The target is a DUF2577 domain-containing protein from Bacillales, and the sequence used here may be just one domain of it.

Target sequence: MKPNLNQGAGALLQVIREEVQRQLTGGRRKREPRQHVLGTIDAAYANDGSRPSVVIDGDPSPIGPFPYLSHYEPSAGDRVLLAKSGNKYVVTGKIV

The site lies in loops of the target, and the binder is an antibody Fv, numbered sequentially along each chain.

Starting design: VH: EVQLVESGGGLVQPGGSLRLSCAASGFTFSDYFMSWVRQAPGKGPEWVANINKKGDVIHYVDSVKGRFTISRDNAKNSLYLQMNSLRAEDTAVYYCARVWAGNGLLEYWGQGTLVTVSS VL: DIQMTQSPSSLSASVGDRVTVTCRASEFIFDVLNWYQQKPGKAPKVLIYAADELQSGVPSRFSGSGSGTDFTLTISSLQPEDFATYYCQQGKSFPLTFGQGTKLEIK

Predicted structure:
Amino acid sequence: MKPNLNQGAGALLQVIREEVQRQLTGGRRKREPRQHVLGTIDAAYANDGSRPSVVIDGDPSPIGPFPYLSHYEPSAGDRVLLAKSGNKYVVTGKIV
Amino acid sequence: EVQLVESGGGLVQPGGSLRLSCAASGFTFSDYFMSWVRQAPGKGPEWVANINKKGDVIHYVDSVKGRFTISRDNAKNSLYLQMNSLRAEDTAVYYCARVWAGNGLLEYWGQGTLVTVSS
Amino acid sequence: DIQMTQSPSSLSASVGDRVTVTCRASEFIFDVLNWYQQKPGKAPKVLIYAADELQSGVPSRFSGSGSGTDFTLTISSLQPEDFATYYCQQGKSFPLTFGQGTKLEIK
């Protein structure tokens, strides 16, 4: 399993991770984070197959970047489902 | 099995043009991003250009912008590189590569076609 | 552009040796780092992708590690067929960029 996202990162990355975790659990700090969350591919995404940032529902700021499943081709503004895999989320595809 | 076969290389004078082709088989070509990568004699690889599945999102290395055009024909399972205004520094073996886009991985490479730009 | 610097540029080793090659990125690239092997007259082939994921069909003596800016390829027990040139490549952003290579020679 790969190291967490703050490998070698400073205090700013840790704050971002904690905020992502808080929003993925619906603002609750009790049990497990949600296994599936909804979001929107960042409007500034270049549609070039690179790993996209996502605006998670309930948070105005893009976060990431996130890996995605091989059959999906991310496009700016796509409504997407993220699924939890270990300690990170993967974009599974576009919601239609 | 995945096969990528490049063609169209040759000897050309500076300022000349060549069109490279890559014939793909053994996979659903339209499901993959594709790249051209070149390697000058005695040097490491240099990524040249990338194209998405539909052919409408394209990137180039700066040294070829305005001179080279990447394109694809999904009905013919073919990738192309139109090279204009060729320079001596464009001399290289040119490879067609299938891309795993989320990792920027050049997953499968063809055998390459040699382009020599010389007087 | 993200510059990739490999070390060493060349090394000599014997069959059975443990070999380490390093790669440094000029910017943070998370784990989006790929390793390739190239033998003379042939195209490069993938060894490792996403820093530490072994490509199918690649022997388990190859491994990768690192994240952020510093990455390592390790061959745990060198075999005769491993004498080749090795390249790292960042896949995080365009232009995709390679290190200058590490030539591994028989001692």
């Amino acid at each position: 399993m790969k190291p967490n996202l703050n490998q070698g990162a400073g205090a700013l990355l840790q704050v971002i991770r904690e905020e992502v975790q808080r929003q993925l659990t619906g603002g609750r700090r009790k049990r497990e984070p949600r296994q599936h969350v909804l979001g929107t591919i960042d409007a500034a995404y270049a549609n070039d197959g690179s790993r996209p940032s996502v605006v998670i529902d309930g948070d105005p700021s893009p976060i990431g970047p996130f890996p995605y499943l091989s059959h999906y081709e991310p496009s700016a503004g796509d409504r997407v489902l993220l699924a939890k895999s270990g300690n990170k989320y993967v974009v599974t595809g576009k919601i239609v | 099995e995945v096969q990528l076969v490049e063609s169209g290389g040759g000897l050309v004078q500076p300022g000349g043009s060549l069109r490279l082709s890559c014939a793909a088989s053994g996979f659903t070509f339209s499901d993959y991003f594709m790249s051209w990568v070149r390697q000058a004699p005695g040097k490491g690889p240099e990524w040249v250009a990338n194209i998405n599945k539909k052919g409408d999102v394209i990137h180039y290395v700066d040294s070829v912008k305005g001179r080279f055009t990447i394109s694809r024909d999904n009905a013919k399972n073919s990738l192309y590189l139109q090279m204009n205004s060729l320079r001596a520094e464009d001399t290289a073996v040119y490879y067609c590569a299938r891309v795993w886009a989320g990792n920027g991985l050049l997953e499968y490479w063809g055998q390459g076609t040699l382009v020599t730009v010389s007087s | 552009d993200i510059q990739m610097t490999q070390s060493p540029s060349s090394l000599s080793a014997s069959v059975g040796d443990r070999v380490t090659v390093t790669c440094r990125a000029s910017e943070f690239i998370f784990d989006v780092l790929n390793w390739y092997q190239q033998k003379p007259g042939k195209a490069p082939k993938v060894l490792i992708y996403a820093a530490d994921e072994l490509q199918s069909g690649v022997p388990s003596r190859f491994s990768g590690s690192g994240s952020g800016t510093d990455f390592t390829l390790t061959i745990s027990s060198l075999q005769p067929e491993d004498f080749a040139t090795y390249y790292c490549q960042q896949g995080k952003s365009f232009p995709l960029t390679f290190g200058q290579g590490t030539k591994l020679e028989i001692k």

One part of the site spans target A46 to S53 and includes the charged D48 and R51. The other spans target G64 to P74 and includes P65, Y68 and E73.

Every structure and binding outcome here is a prediction, with no affinity measurement behind it. Each candidate is made from the best design so far, the incumbent, and compared with it.

## Candidate 1: heavy-chain A101P

Heavy-chain A101, in CDR-H3, rests against target G49. With A101P, computed binding goes up, and this candidate becomes the incumbent. Proline touches the same glycine, so the contacts do not explain the gain, though its ring may steady the loop.

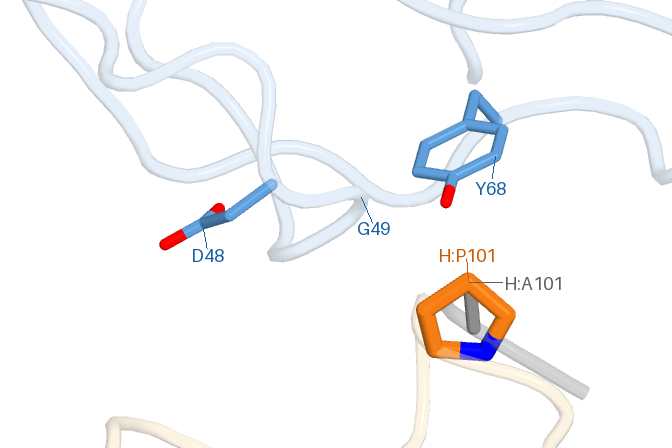
Heavy-chain A101P near target D48, G49 and Y68, with the old side chain gray, the new one orange and target residues blue. Dashes in these pictures mark polar contacts in a single prediction; the text follows the consensus of the predictions, so the two can differ.

## Candidate 2: light-chain F30L and K92Y

Light-chain F30 lies against target G8, A9 and P65, while light-chain K92 grazes target S50. Together, F30L and K92Y are expected to reduce affinity greatly, and both are dropped. The pose shifts: leucine keeps target A9 and P65, tyrosine only brushes P65, and light-chain V32 loses target R51. Either change could be responsible.

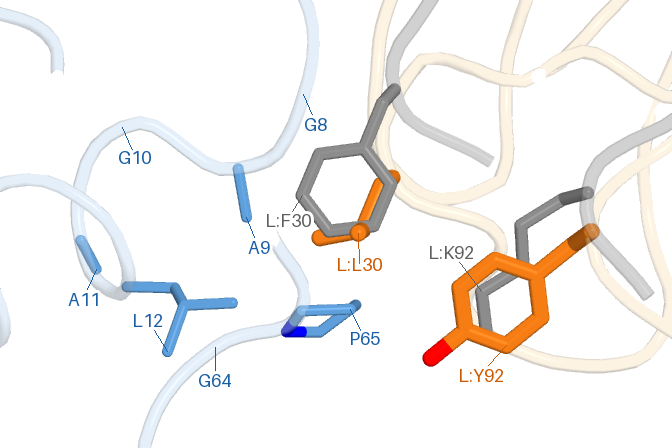
Light-chain F30L and K92Y beside target G8 to L12, G64 and P65.

## Candidate 3: light-chain S93G

Light-chain S93, in CDR-L3, has no lasting contact with the target. S93G leaves computed binding about level, so serine stays. Glycine makes no steady contact either, which probably explains the indifference.

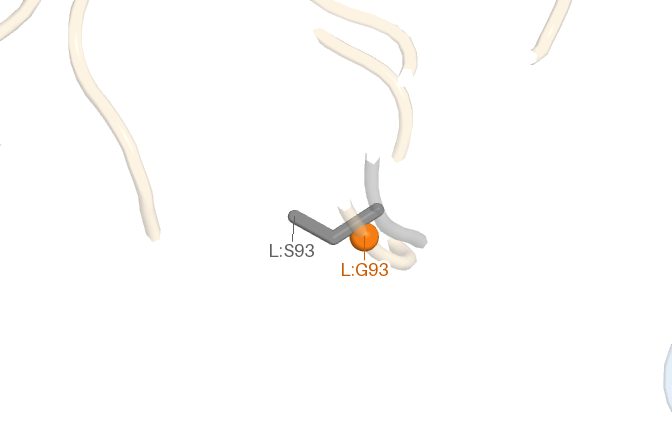
Light-chain S93G, with no target residue close enough to draw.

## Candidate 4: heavy-chain N52V, light-chain F28L and F94E

Heavy-chain N52 grazes target E73, light-chain F28 brushes target A9 and L13, and light-chain F94 sits against target D48. Computed binding goes down sharply with these changes, and the incumbent stands. No reliable pose emerges. A glutamate beside target D48 could cause charge repulsion, but its effect is not isolated.

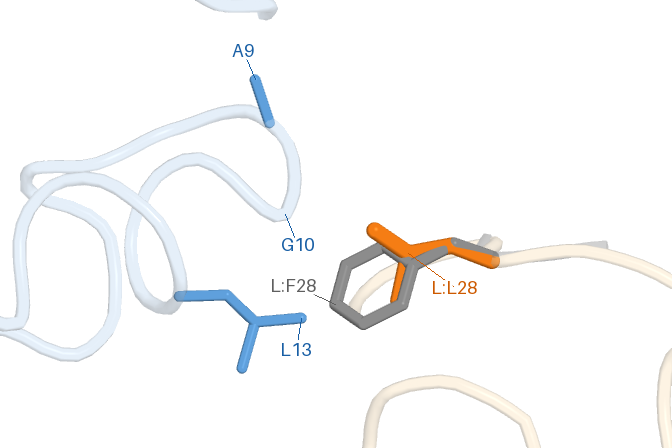
Light-chain F28L laid onto the earlier pose, near target A9, G10 and L13.

## Candidate 5: heavy-chain N52Y and G102S

Heavy-chain N52 lightly touches target E73, and the backbone of heavy-chain G102 hydrogen-bonds to target G49, R51 and Y68. The pair of changes is expected to reduce affinity severely and is discarded. The binder cannot be placed with confidence. Glycine may permit a close approach that serine hinders, although the bulky tyrosine could also contribute.

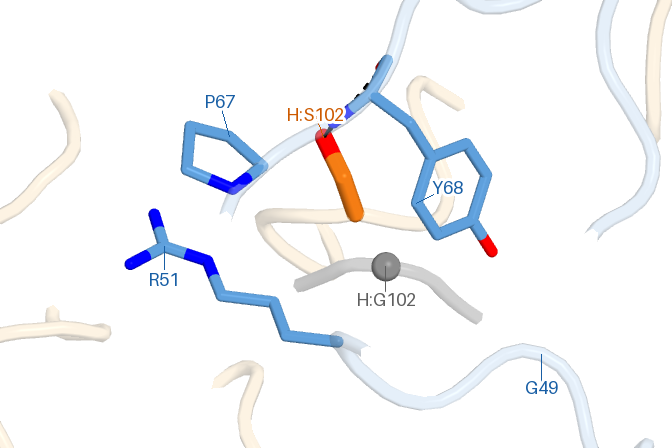
Heavy-chain G102S among target G49, R51, P67 and Y68.

## Candidate 6: heavy-chain P101R and G104L, light-chain V32L

Heavy-chain P101 contacts target G49, heavy-chain G104 has no steady partner, and light-chain V32 leans on target R51. The combination is expected to enhance affinity, and all three changes enter the incumbent.

In a shifted pose, arginine lies against target G49 and Y68, hydrogen-bonding to Y68 and to the backbone of target S70 and Y72. Heavy-chain L104 reaches target S50, and light-chain L32 keeps target R51, although heavy-chain G102 loses its bond to that residue. Arginine's long reach and hydrogen-bond donors suit exposed backbone carbonyls, and leucine may fill space that glycine leaves empty. No single change can take the credit.

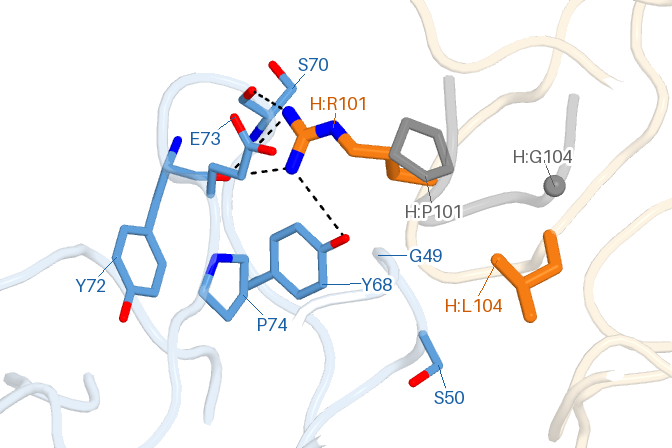
Heavy-chain P101R and G104L with target G49, S50, Y68, S70 and Y72.

## Candidate 7: light-chain F28W

Light-chain F28, in CDR-L1, now touches target L12. Predicted affinity is essentially unchanged by F28W, which is not kept. Tryptophan meets target G10 and L13 instead, while heavy-chain N103 loses a hydrogen bond to target R51. The larger ring seems merely to trade contacts.

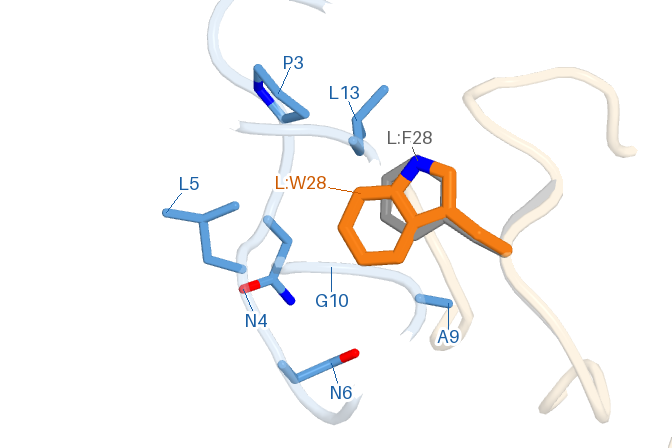
Light-chain F28W near target A9, G10 and L13, with the old binder laid onto the new pose.

## Candidate 8: light-chain D52F

Light-chain D52, in CDR-L2, just reaches target Q7. With D52F, computed binding holds about steady, and the incumbent remains. Phenylalanine settles against target Q7, and heavy-chain R101 gains contact with target E73. Extra packing outside the main site apparently adds little.

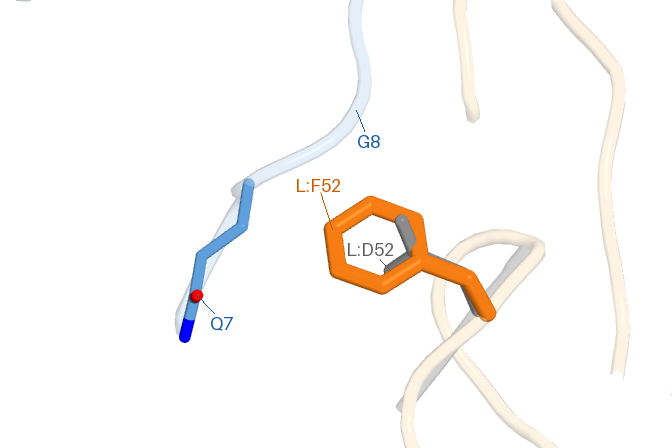
Light-chain D52F beside target Q7 and G8.

## Candidate 9: heavy-chain R101V and G102A, light-chain F28L

Heavy-chain R101 hydrogen-bonds to target Y68, S70 and Y72, heavy-chain G102 bonds to target G49 and Y68, and light-chain F28 touches target L12. These changes send computed binding far down, and none is retained. The model finds no dependable pose. Valine cannot supply arginine's side-chain hydrogen bonds, and alanine may crowd the neighbouring backbone contact, but their effects cannot be separated.

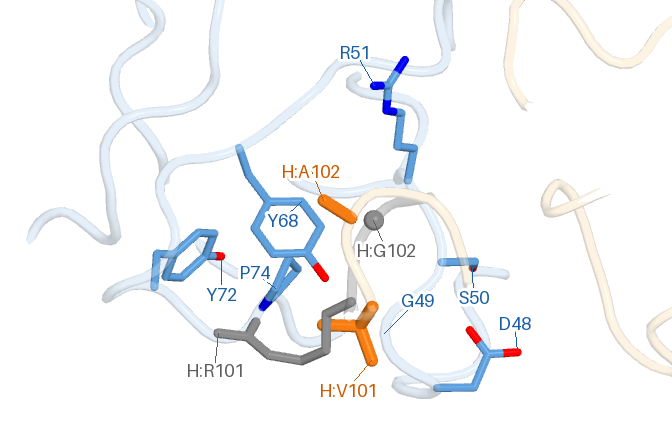
Heavy-chain R101V and G102A laid onto the earlier pose, near target G49, R51, Y68 and Y72.

## Candidate 10: light-chain K92R and F94V

In CDR-L3, light-chain K92 skims target S50 and light-chain F94 rests on target D48. Computed binding goes up with K92R and F94V, making this candidate the incumbent.

Arginine hydrogen-bonds to the backbone of target R51 and lies against target P65. Valine still touches target D48 and adds a bond to it through its own backbone. As the pose shifts, heavy-chain N52 bonds to target E73, and heavy-chain H59 and G102 bond to the backbone of target A46 and R51, respectively. Heavy-chain K53 gives up a salt bridge with target E73, and heavy-chain V57 leaves target D48. The smaller valine may let the loop approach while arginine anchors it, though neither is tested alone.

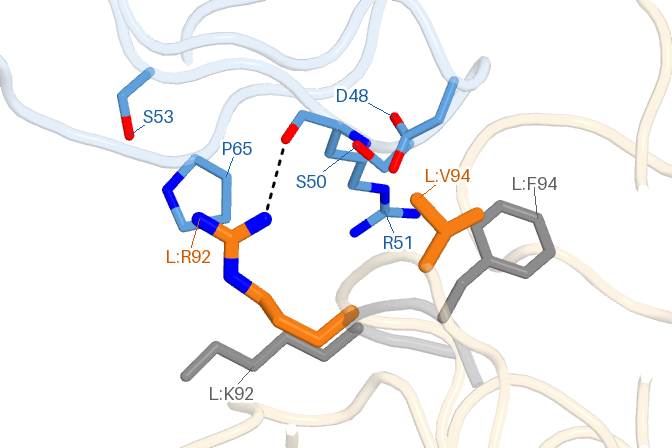
Light-chain K92R and F94V with target D48, S50, R51, S53 and P65.

## Candidate 11: heavy-chain L104Y

Heavy-chain L104 nestles against target G49 and S50. L104Y is expected to reduce affinity greatly, so leucine stays. Tyrosine keeps those partners, adds target D48 and hydrogen-bonds to its backbone, so the contacts do not account for the loss. Perhaps the large, polar-tipped ring is costly to fit here.

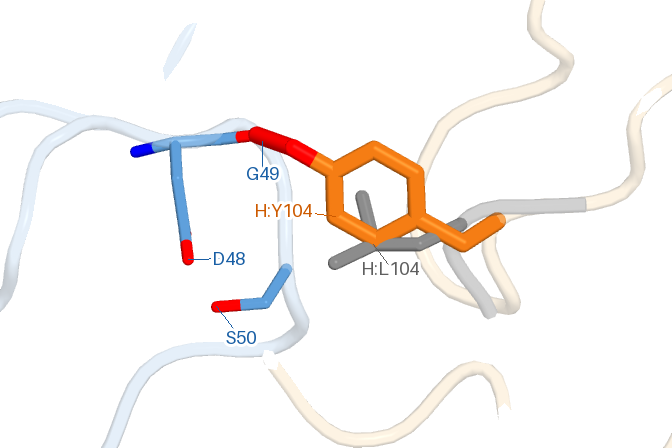
Heavy-chain L104Y beside target D48, G49 and S50.

## Candidate 12: heavy-chain N52R and L104T, light-chain F30L

Heavy-chain N52 bonds to target E73, heavy-chain L104 covers target G49 and S50, and light-chain F30 meets target P65. Computed binding goes down steeply, and the changes are set aside. The pose is too uncertain to interpret. Arginine may be too long for asparagine's place, while threonine and leucine offer less nonpolar surface than the residues they replace.

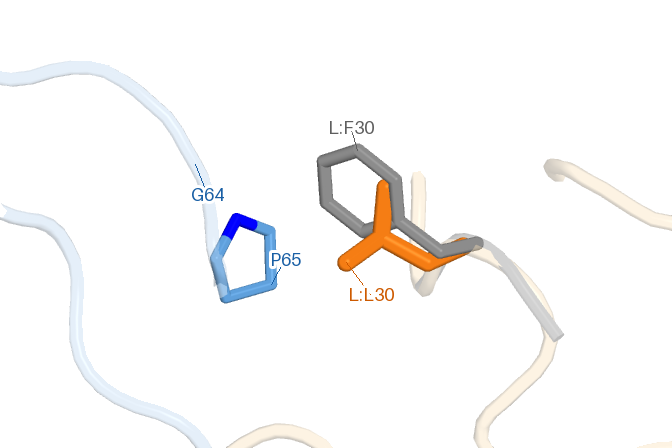
Light-chain F30L laid onto the earlier pose, beside target G64 and P65.

## Candidate 13: heavy-chain N52Y and G102N, light-chain F30Y

Heavy-chain N52 bonds to target E73, heavy-chain G102 pairs backbone to backbone with target G49 and R51, and light-chain F30 touches target P65. A large drop in predicted affinity follows these changes, leaving the incumbent in place.

Heavy-chain Y52 bonds to the backbone of target N47, D48 and G49, and light-chain Y30 keeps target P65. Heavy-chain N102 bonds to target R51 and Y68 but no longer to G49. Despite gains elsewhere, heavy-chain F33 loses target D48 and heavy-chain V57 loses target N47. The new bonds may not repay disturbing the original fit.

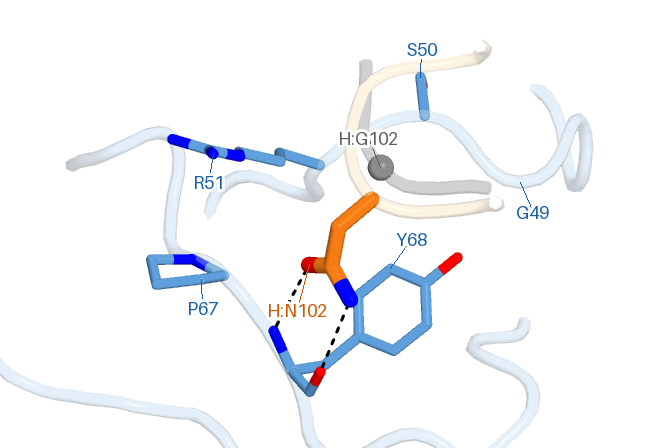
Heavy-chain G102N among target G49, S50, R51, P67 and Y68.

## Candidate 14: heavy-chain R101Y and G102R, light-chain V94W

Heavy-chain R101 and G102 bond to the target backbone at S70, Y72, G49 and R51, while light-chain V94 bonds to target D48. This set is expected to reduce affinity drastically and is not adopted. No trustworthy pose results. Bulky replacements plausibly obstruct the close approach these hydrogen bonds require.

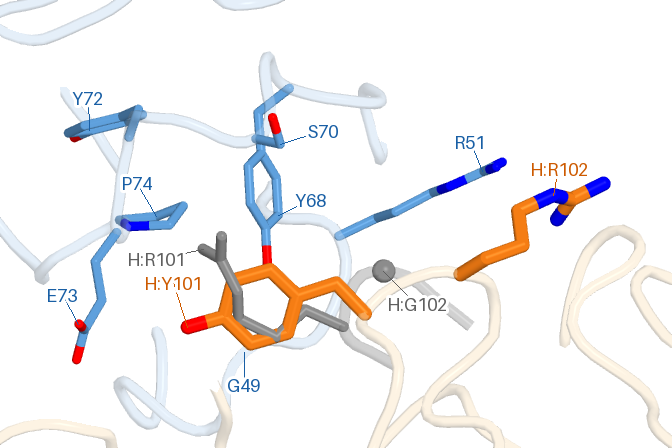
Heavy-chain R101Y and G102R laid onto the earlier pose, near target G49, R51, Y68, S70 and Y72.

## Candidate 15: light-chain F30W

Light-chain F30 sits against target P65. Computed binding scarcely moves with F30W, and phenylalanine is retained. Tryptophan touches the same proline, suggesting that either aromatic side chain offers it an adequate surface.

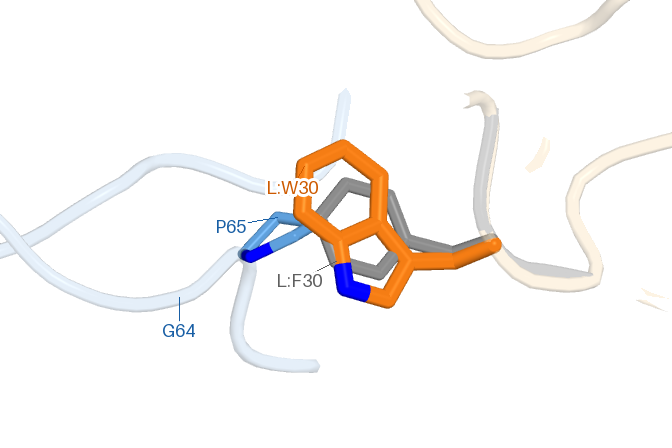
Light-chain F30W beside target G64 and P65, with the old binder laid onto the new pose.

## Candidate 16: heavy-chain F33L, light-chain L32P

Heavy-chain F33, in CDR-H1, spans target D48, G49 and E73, and light-chain L32 flanks target R51. Computed binding goes down with the two changes, so neither is kept. In the shifted pose, heavy-chain L33 only grazes target D48 and G49, and proline has no steady contact. Lost packing is the likely cost, even though heavy-chain L104 gains target D48.

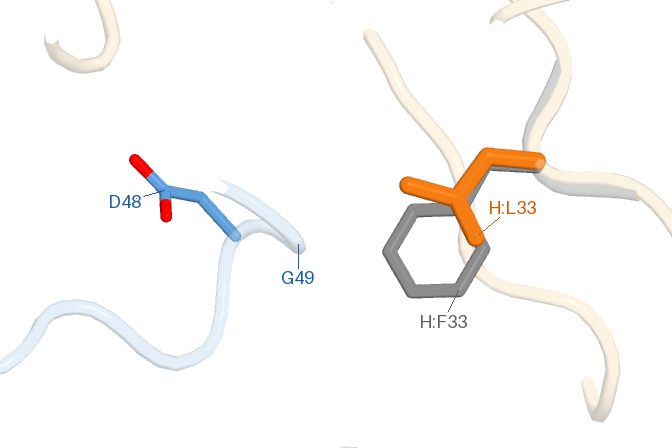
Heavy-chain F33L near target D48 and G49, with the old binder laid onto the new pose.

## Candidate 17: heavy-chain R101F, light-chain L32P

Heavy-chain R101 touches target G49 and Y68 and bonds to the backbone of target S70 and Y72; light-chain L32 contacts target R51. Replacing both is expected to reduce affinity greatly, and the incumbent holds. Phenylalanine lies against target G49, Y68 and S70 without those bonds. Proline again lacks a partner, and light-chain R92 loses target R51 and P65. Losses on both chains probably contribute.

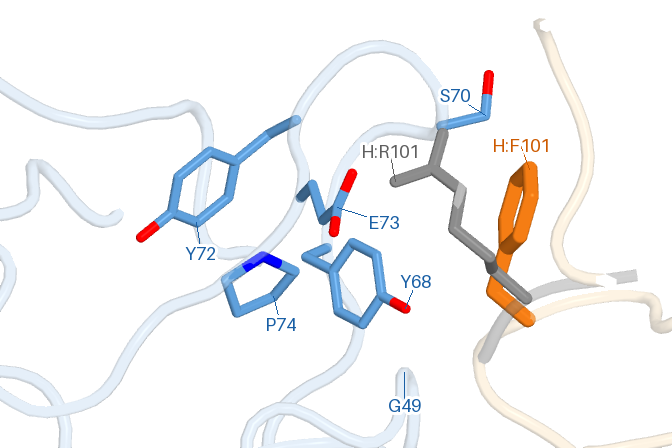
Heavy-chain R101F with target G49, Y68, S70 and Y72.

## What this target favors

Candidate 10 is the best design overall, with computed binding far above that of the start. It carries heavy-chain A101R (by way of proline) and G104L, with light-chain V32L, K92R and F94V.

Final design: VH: EVQLVESGGGLVQPGGSLRLSCAASGFTFSDYFMSWVRQAPGKGPEWVANINKKGDVIHYVDSVKGRFTISRDNAKNSLYLQMNSLRAEDTAVYYCARVWRGNLLLEYWGQGTLVTVSS VL: DIQMTQSPSSLSASVGDRVTVTCRASEFIFDLLNWYQQKPGKAPKVLIYAADELQSGVPSRFSGSGSGTDFTLTISSLQPEDFATYYCQQGRSVPLTFGQGTKLEIK

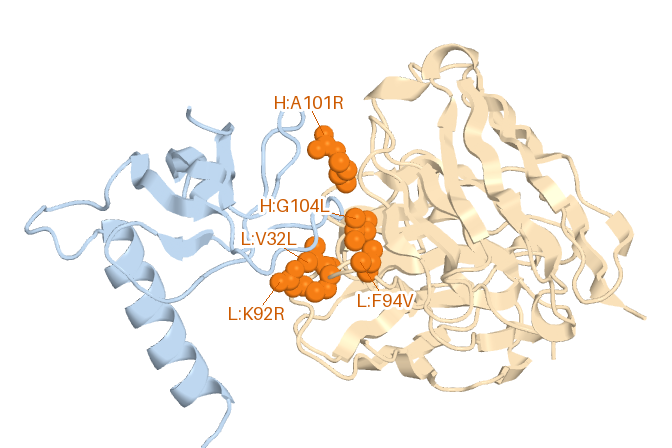
The whole final complex, with the target pale blue, the binder pale orange and side chains that differ from the start as orange spheres.

The predictions favor a binder that hydrogen-bonds to the target's loop backbone. Arginines at heavy-chain 101 and light-chain 92 do so with their side chains, while glycine at heavy-chain 102 pairs directly with target G49 and R51. The target's charged residues have polar partners: light-chain D31 forms a salt bridge with target R51, heavy-chain N52 bonds to target E73, and the backbone of the compact light-chain V94 bonds to target D48.

Around these bonds, the favored packing comes from leucines at heavy-chain 104 and light-chain 32 and aromatic rings at heavy-chain 33 and light-chain 30. The single changes at light-chain 28, 52 and 93 offer no predicted benefit.

The predictions argue most directly against tyrosine at heavy-chain 104. On evidence from combined changes only, they also discourage replacing heavy-chain F33, N52, R101 or G102, or placing proline at light-chain 32 or glutamate or tryptophan at light-chain 94. Side chains sized to preserve the close backbone fit appear to matter more than added contacts.